Side-chain swaps in a minibinder for an RNA ligase domain-containing protein

The starting design is a helical minibinder of 80 residues, set against an RNA ligase domain-containing protein from a marine sediment metagenome.

Target: MTERPIIFSTPMVKAVLDESKTMTRRIVRFPKWGTYQSVESDWDITAKRDTLQLTAKDGIVFEVPSGKLSSAMQDKILRCPYGQVGGRLWVRETWRILDNTMLLDDMVRVEYKADGQIIKRRYGDIAWNEMGIRLPAIQTAMETGKWMPSIHLPHILSRIDRVITEVRGERVQDISEEDCYKEGLGISVGMMLVEPHWLTRDVLRRKFKDLWDSLNAKRGYGWSVNPWVFPIEFKMVTK

Starting design: MYEEFSESMKKIQEFDKKADEDEEKVTDQDLFDAEDAMDDIEMMLEAVDEEELIKLLELASSRGDEPIAALIMEYYKKKA

Computed backbone of the complex, before any changes:
Amino acid sequence: MTERPIIFSTPMVKAVLDESKTMTRRIVRFPKWGTYQSVESDWDITAKRDTLQLTAKDGIVFEVPSGKLSSAMQDKILRCPYGQVGGRLWVRETWRILDNTMLLDDMVRVEYKADGQIIKRRYGDIAWNEMGIRLPAIQTAMETGKWMPSIHLPHILSRIDRVITEVRGERVQDISEEDCYKEGLGISVGMMLVEPHWLTRDVLRRKFKDLWDSLNAKRGYGWSVNPWVFPIEFKMVTK
Amino acid sequence: MYEEFSESMKKIQEFDKKADEDEEKVTDQDLFDAEDAMDDIEMMLEAVDEEELIKLLELASSRGDEPIAALIMEYYKKKA
């Protein structure tokens, strides 16, 4: 059983918490480092209009149809950094420490920006589980009381867990109307009254396109580039 | 390999500096770039064996790159 972190911005966390967001798309990045590359070096990967081409060292080319990757291909070539179906995701979100003076019970109060929830954790447990770059962030959080960036949220302070129910590869422009809803882009009743109802699919795709470009265009992965992505579907952990 | 570690760490440090100045100015692009940098570090650390990890630690120590050395040491302890 794997547990992998995933970062959501505050608006995305709000949508995950109210369960309107059950899917996210993350860019497929092809590895290029020598050591990582040598582990994965049996294949060269190129993306074309409707296919992902995988080229072996001997020049044999395989084409994977748009929107589909076998799990064997994912395991060897396009490894999803967030895991596979059945894997656990824990969410990193914007956080702060409200009480940095060590109370009589040695508890630390943590507030999350998305909804203001406050959770208590024993400081000793936090310090025991965190070393390296995250420990300085914890110390800064305790000293300043400032909002801390999500990337440094320790696992022990994460309050949102999800189970991966689907992972696949597809081009970003292949997003379906259903997936637009799962991305947490639901259309309000007011928006439906302003937009013609026969254009609901176009409205959802246009909204997703705008969101996508706001996140990724300056990173070189704009909608018009039509990059490969991992759509990752997830659900609440059932107890 | 070490130069890629250093570049990824710089991206995280630049992100942290921006967030320390004003968390409200941190964009979602900044978050995704920082996440990519962290993922790159983890992938590189998972790809190396113990001998290479020790070599990376020695190189980081010799250059005085304390954040990188601390990260490598933490990962090495988890493998042991």
């Amino acid at each position: 059983m794997t547990e992998r972190p995933i970062i959501f911005s505050t608006p995305m966390v709000k949508a995950v918490l109210d369960e309107s967001k059950t899917m996210t798309r993350r860019i497929v990045r092809f590895p290029k480092w020598g050591t990582y590359q040598s582990v994965e070096s049996d294949w060269d990967i190129t993306a074309k209009r409707d296919t992902l081409q995988l080229t072996a060292k001997d020049g044999i080319v395989f084409e994977v149809p748009s929107g589909k990757l076998s799990s064997a291909m994912q395991d060897k070539i396009l490894r999803c950094p967030y895991g596979q179906v059945g894997g656990r995701l824990w969410v990193r979100e914007t956080w702060r420490i409200l009480d940095n003076t060590m109370l009589l019970d040695d508890m630390v109060r943590v507030e999350y920006k998305a909804d203001g929830q406050i959770i208590k954790r024993r400081y000793g447990d936090i310090a025991w589980n965190e070393m390296g770059i995250r420990l300085p962030a914890i110390q800064t959080a305790m000293e300043t009381g400032k909002w801390m960036p999500s990337i440094h949220l320790p696992h022990i302070l994460s309050r949102i867990d999800r189970v991966i129910t689907e992972v696949r590869g597809e081009r970003v422009q292949d997003i379906s109307e259903e997936d637009c809803y799962k991305e947490g882009l639901g259309i309000s009743v007011g928006m439906m009254l302003v937009e013609p109802h026969w254009l609901t699919r176009d409205v959802l795709r246009r909204k997703f396109k705008d969101l996508w470009d706001s996140l990724n265009a300056k990173r070189g992965y704009g909608w018009s580039v039509n990059p490969w992505v991992f759509p990752i579907e997830f659900k609440m952990v059932t107890k | 390999m070490y130069e890629e570690f250093s570049e990824s760490m710089k991206k995280i440090q630049e992100f942290d500096k921006k967030a320390d100045e004003d968390e409200e100015k941190v964009t979602d692009q900044d978050l995704f770039d920082a996440e990519d940098a962290m993922d790159d570090i983890e992938m590189m650390l998972e790809a190396v064996d113990e001998e290479e990890l020790i070599k990376l630690l020695e190189l980081a120590s010799s250059r005085g790159d304390e954040p990188i050395a601390a990260l490598i040491m933490e990962y090495y302890k988890k493998k042991a």

The binder's second helix runs along the target, with Phe32 against the target's Leu215 and Arg219, and acidic side chains paired with its arginines. The first helix lies by the target's Pro149 and His152, the following loop reaches its Lys113, and the fourth helix touches its Met131. All structures and binding changes here are computed, not measured. The starting design is the first running best.

1. Does lysine in place of Gln29, with tyrosine in place of Ala34, improve, impair or maintain binding? It likely impairs it. Tyr34 meets the target's Ile151 more fully, but Lys29 gives up the target's Leu215 and a hydrogen bond to its Ser214 backbone, and the binder shifts. A positive charge beside the target's Lys218 and Arg219 may be unwelcome.

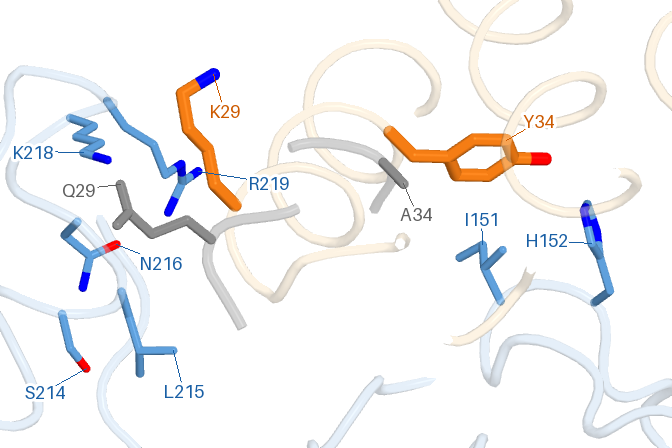
Lys29 and Tyr34 with the target's Ile151, Leu215, Lys218 and Arg219; old side chains are gray, new ones orange and target residues blue. These views use one predicted model apiece and draw its polar contacts as dashes; some don't hold up in repeat predictions, and the text doesn't count them.

2. Does leucine in place of Asp16, with glutamate in place of Asp33, raise, lower or preserve binding? The prediction is that it raises it. Leu16 trades a hydrogen bond to the target's His152 for nonpolar contact with that ring and Pro149. Glu33 still touches the target's Arg219 but loses the salt bridge, while Asp20 gains one to the target's Lys146. Both swaps enter the running best.

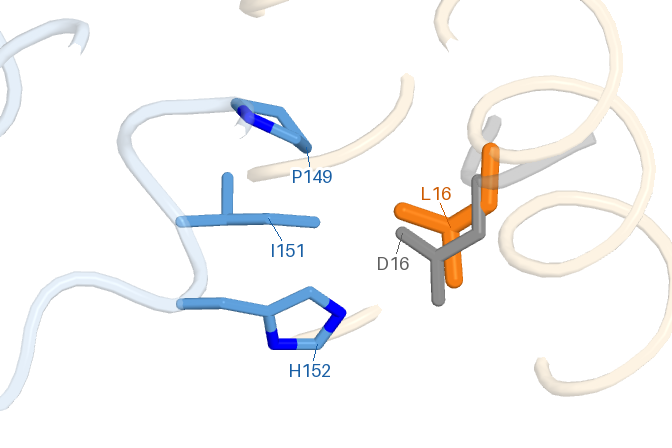
Leucine in place of Asp16, with the target's Pro149 and His152.

3. With glutamine in place of Phe32 and alanine in place of Met43, does the candidate gain or lose affinity? It loses a great deal of predicted affinity and cannot be placed reliably on the target. In the running best, Phe32 lies among the target's Met12, Arg26, Leu215 and Arg219, and Met43 touches its Pro31 and Trp33. Losing either nonpolar side chain could be responsible.

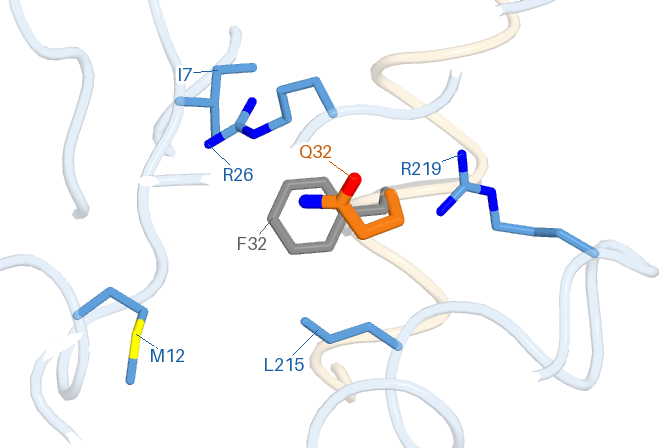
Glutamine in place of Phe32, with the target's Met12, Arg26, Leu215 and Arg219.

4. Is binding lower or higher with aspartate in place of Glu66 and phenylalanine in place of Pro67? It is predicted to be higher. Asp66 keeps contact with the target's Pro136. Phe67 retains the proline's contact with the target's His152 and also reaches Pro136 and Ala137, plausibly covering more nonpolar surface. This candidate becomes the running best.

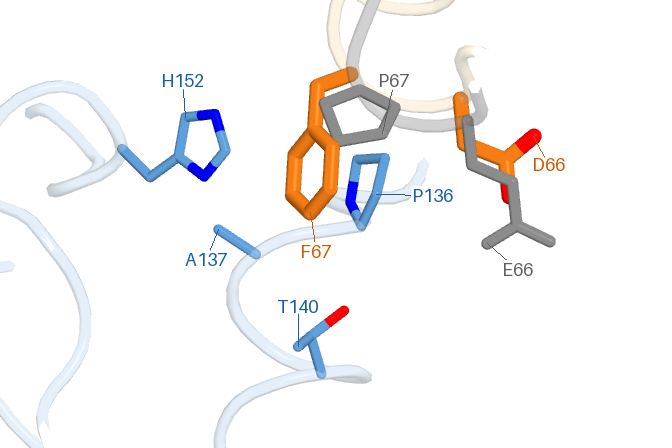
Asp66 and Phe67 with the target's Pro136, Ala137 and His152.

5. What verdict would you give aspartate in place of Glu33, with phenylalanine in place of Lys77? Unfavourable; modelled binding goes down. Asp33 restores the salt bridge to the target's Arg219, but Phe77 loses the target's Ile133 and cannot hydrogen-bond to the Met131 backbone as lysine does. Phe67 also slips off the target's Pro136 and Ala137, so the cost may lie along the fourth helix.

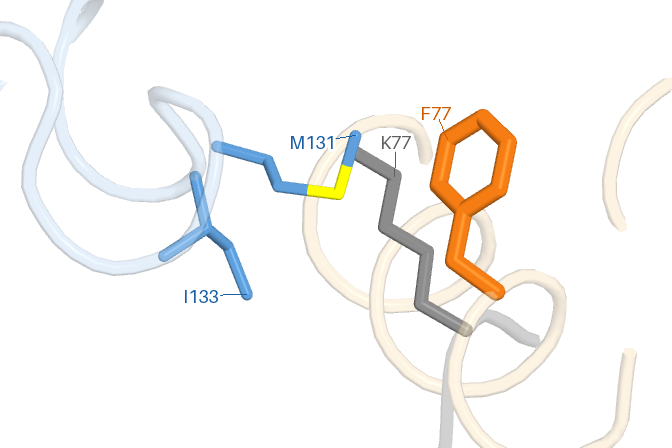
Phenylalanine in place of Lys77, with the target's Met131 and Ile133.

6. Does tryptophan in place of Glu23, with leucine in place of Ala70, improve, impair or maintain binding? It likely impairs it. Trp23 exchanges a salt bridge to the target's Lys113 for wider contact, adding Thr94 and Pro149 to Trp147. Leu70 meets the target's Ile133 and Leu135 instead of Pro136. Asp28 and Glu74 lose hydrogen bonds to the target's Ser9 and Asn129, suggesting that the added bulk unsettles the fit.

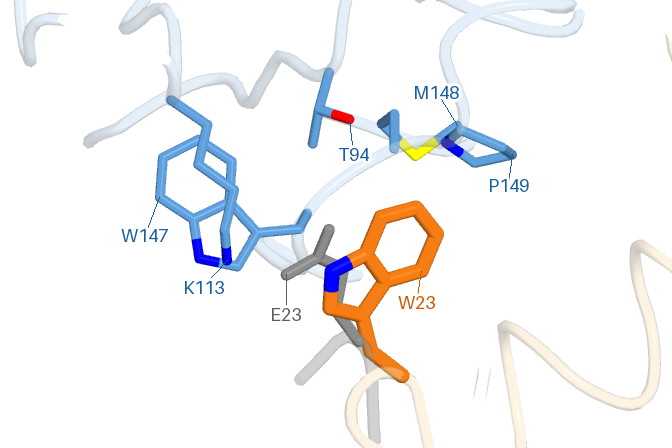
Tryptophan in place of Glu23, with the target's Thr94, Lys113, Trp147 and Pro149.

7. Does glycine in place of Leu31, with leucine in place of Glu74, raise, lower or preserve binding? It lowers predicted binding sharply, leaving the binder's position uncertain. Glycine removes the side chain resting on the target's Ile7 and Ser9, and tends to weaken helices. Leucine cannot make Glu74's hydrogen bond to the target's Asn129. Either change could matter.

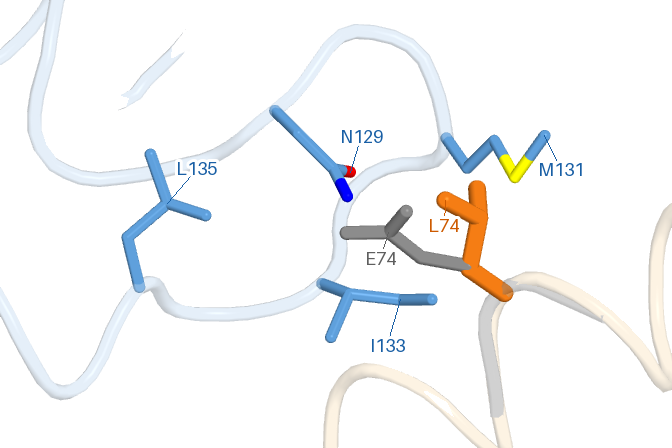
Leucine in place of Glu74, overlaid on the earlier design's pose, with the target's Asn129, Met131 and Ile133.

8. With arginine in place of Phe15 and phenylalanine in place of Leu16, does the candidate gain or lose affinity? It is expected to lose affinity. Phe15 covers the target's Pro149 and Ile151, whereas Arg15 finds no lasting partner. Phe16 extends from the target's His152 to Met148 and Pro149, but apparently does not make up for the uncovered nonpolar patch.

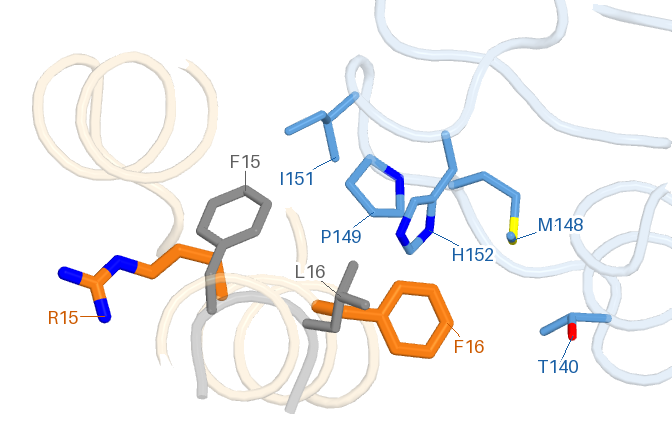
Arg15 and Phe16 with the target's Met148, Pro149, Ile151 and His152.

9. Is binding lower or higher with isoleucine in place of Glu23 and lysine in place of Ser61? Higher, by prediction. Ile23 drops the salt bridge to the target's Lys113 and nestles against its Thr94 and Trp147, while Ala19 meets its Pro149. Neither serine nor lysine at 61 holds a target contact, so the compact nonpolar isoleucine is the likelier cause, though it is not tested alone. Both swaps join the running best.

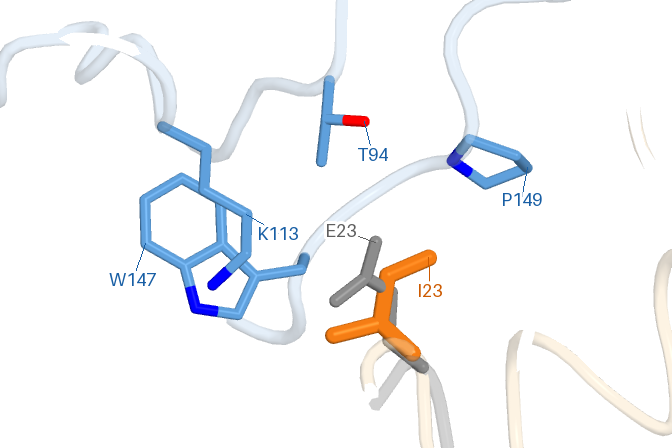
Isoleucine in place of Glu23, with the target's Thr94, Lys113 and Trp147.

10. What verdict would you give glutamate in place of both Gln29 and Phe32? Strongly unfavourable; computed binding falls a long way. Glu32 forms a salt bridge with the target's Arg219 but abandons its Met12, Arg26 and Leu215, and Glu29 also leaves Leu215. Charge pairing seems a poor substitute for filling this site.

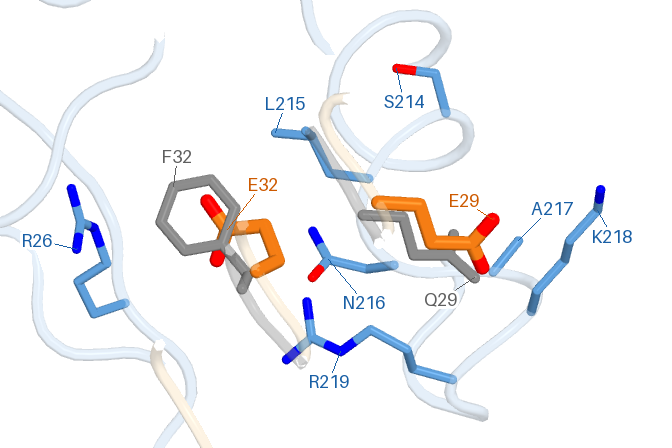
Glu29 and Glu32 with the target's Arg26, Leu215, Lys218 and Arg219.

11. Does lysine in place of Glu3, with glycine in place of Lys11, improve, impair or maintain binding? It likely maintains it. Neither position keeps contact with the target before or after, which fits the flat result. The running best stays.

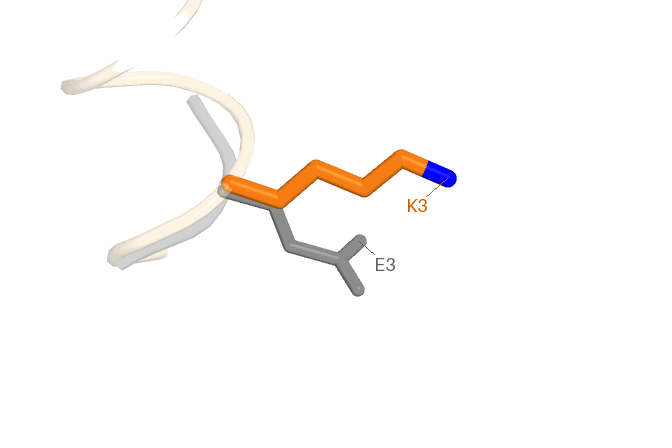
Lysine in place of Glu3, with no target residue near enough to draw.

12. Does proline in place of Asp66, with glutamine in place of Lys77, raise, lower or preserve binding? It roughly preserves predicted binding. Pro66 still touches the target's Pro136. Gln77 stays against the target's Met131 and Ile133 without the backbone hydrogen bond, suggesting that this bond is dispensable. Neither swap is kept.

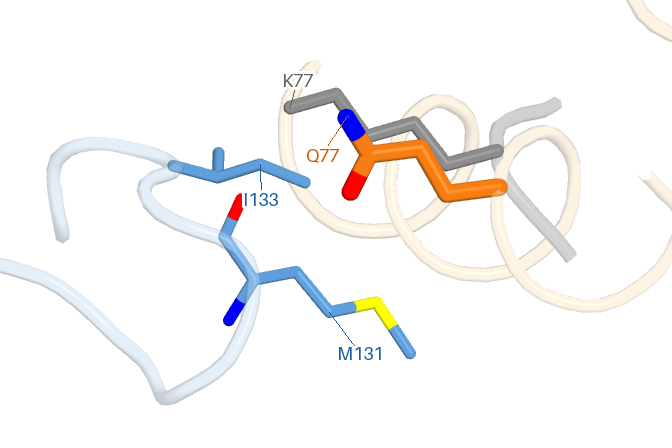
Glutamine in place of Lys77, with the target's Met131 and Ile133.

13. With aspartate in place of Gln29 and tryptophan in place of Met73, does the candidate gain or lose affinity? It loses affinity in the model. Asp29 gains a salt bridge to the target's Arg219, and Trp73 touches the target's Ile133 just as methionine does. However, Phe32 loses the target's Leu215 and Arg219, which may outweigh the new charge pair.

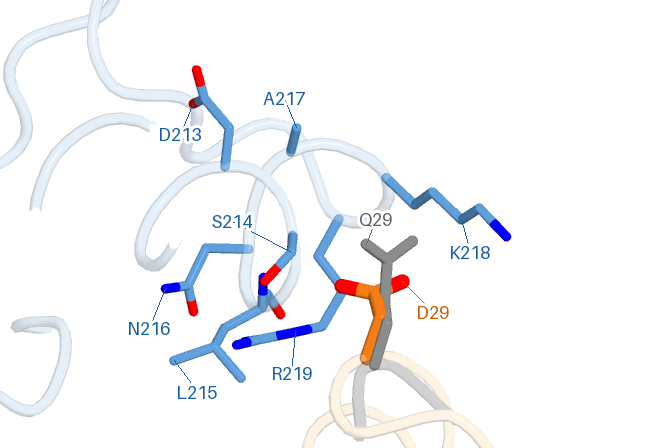
Aspartate in place of Gln29, with the target's Leu215, Lys218 and Arg219.

14. Is binding lower or higher with aspartate in place of Gln29 and tryptophan in place of Met43? Neither; the prediction is essentially the same. Asp29 now touches only the target's Lys218, and Phe32 again loses the target's Arg219. Where Met43 only grazes the target's Trp33, Trp43 spreads over its Arg29, Phe30, Pro31 and Lys76. That may offset a cost from Asp29, or the previous candidate may suffer mainly from Trp73. The running best is unchanged.

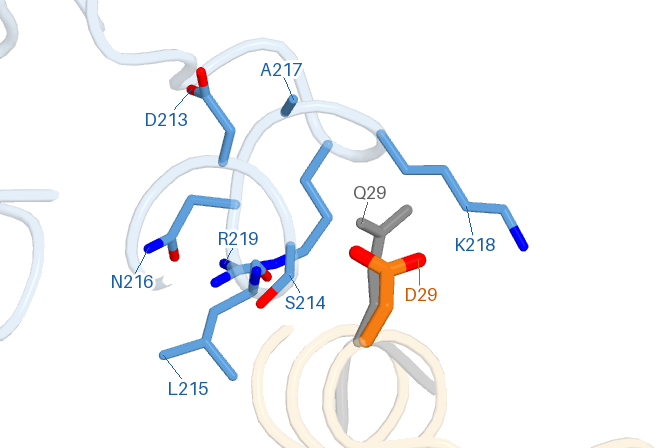
Aspartate in place of Gln29, with the target's Ser214, Leu215, Lys218 and Arg219.

15. What verdict would you give histidine in place of Leu31, with isoleucine in place of Glu35? Very unfavourable; expected binding drops steeply. His31 keeps the target's Ser9 but loses its Ile7. Ile35 still touches that isoleucine but forfeits a salt bridge to the target's Arg26 and a hydrogen bond to its Tyr82. Each swap appears to put the wrong polarity in its place.

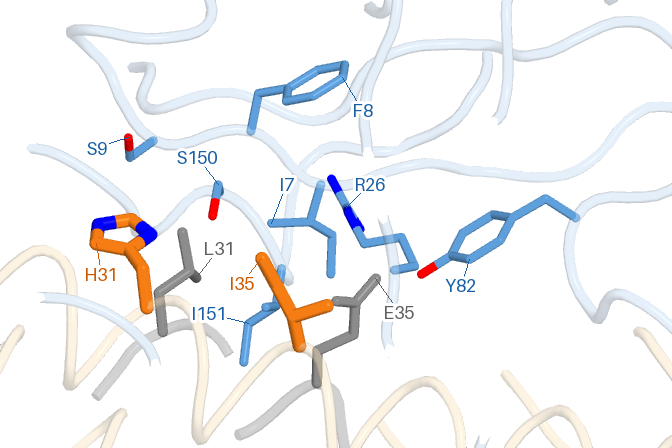
His31 and Ile35 with the target's Ile7, Ser9, Arg26 and Tyr82.

16. Does phenylalanine in place of Leu31, with tyrosine in place of Phe32, improve, impair or maintain binding? It likely impairs it severely. Phe31 keeps the target's Ile7 and Ser9, and Tyr32 keeps phenylalanine's partners except the target's Met12. These modest contact changes hardly explain so large a drop, though the site may have little room for extra bulk or a hydroxyl.

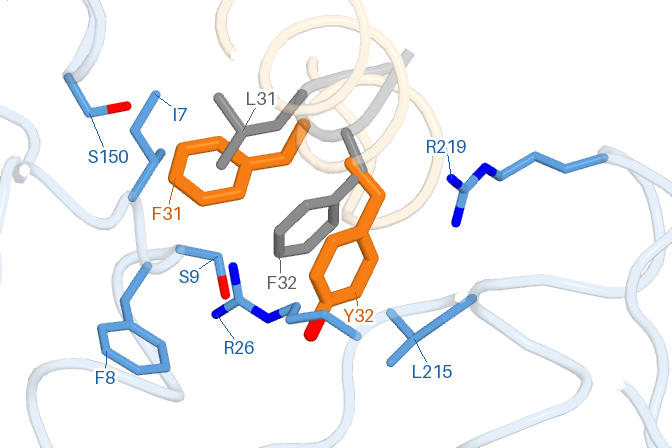
Phe31 and Tyr32 with the target's Ile7, Ser9, Arg26, Leu215 and Arg219.

The best design overall is candidate 9, which carries Leu16, Ile23, Glu33, Lys61, Asp66 and Phe67. It is predicted to bind far better than the start, with a confidently modelled interface.

Final design: MYEEFSESMKKIQEFLKKADEDIEKVTDQDLFEAEDAMDDIEMMLEAVDEEELIKLLELAKSRGDDFIAALIMEYYKKKA

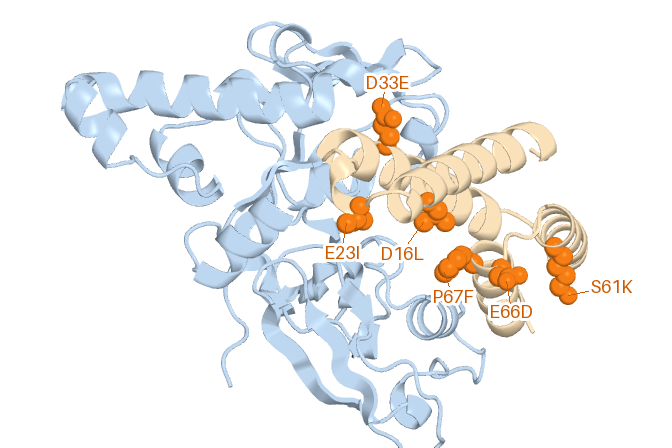
The final complex, with the target pale blue, the binder pale orange and side chains that differ from the start as orange spheres.

Since all swaps come in pairs, preferences at single positions are inferences. The predictions favor a second helix with Leu31 against the target's Ile7, Phe32 among its Met12, Arg26, Leu215 and Arg219, and Glu35 bonded to its Arg26 and Tyr82. Every candidate that alters this trio fares much worse. Nearby, Asp36 and Asp40 pair with the target's Arg219 and Arg29, and nothing tried improves on neutral Gln29.

Around this core, the predictions favor nonpolar side chains: Phe15 and Leu16 along the target's Pro149, Ile151 and His152, Ile23 by its Trp147, and Phe67 over its Pro136 and Ala137. Beside the target's Asn129, Met131 and Ile133, they favor long polar side chains such as Glu74 and Lys77. Avoid charge at 15 or 32, be wary of extra bulk at 31, 70 and 73, and do not buy a salt bridge at the price of a snug nonpolar fit.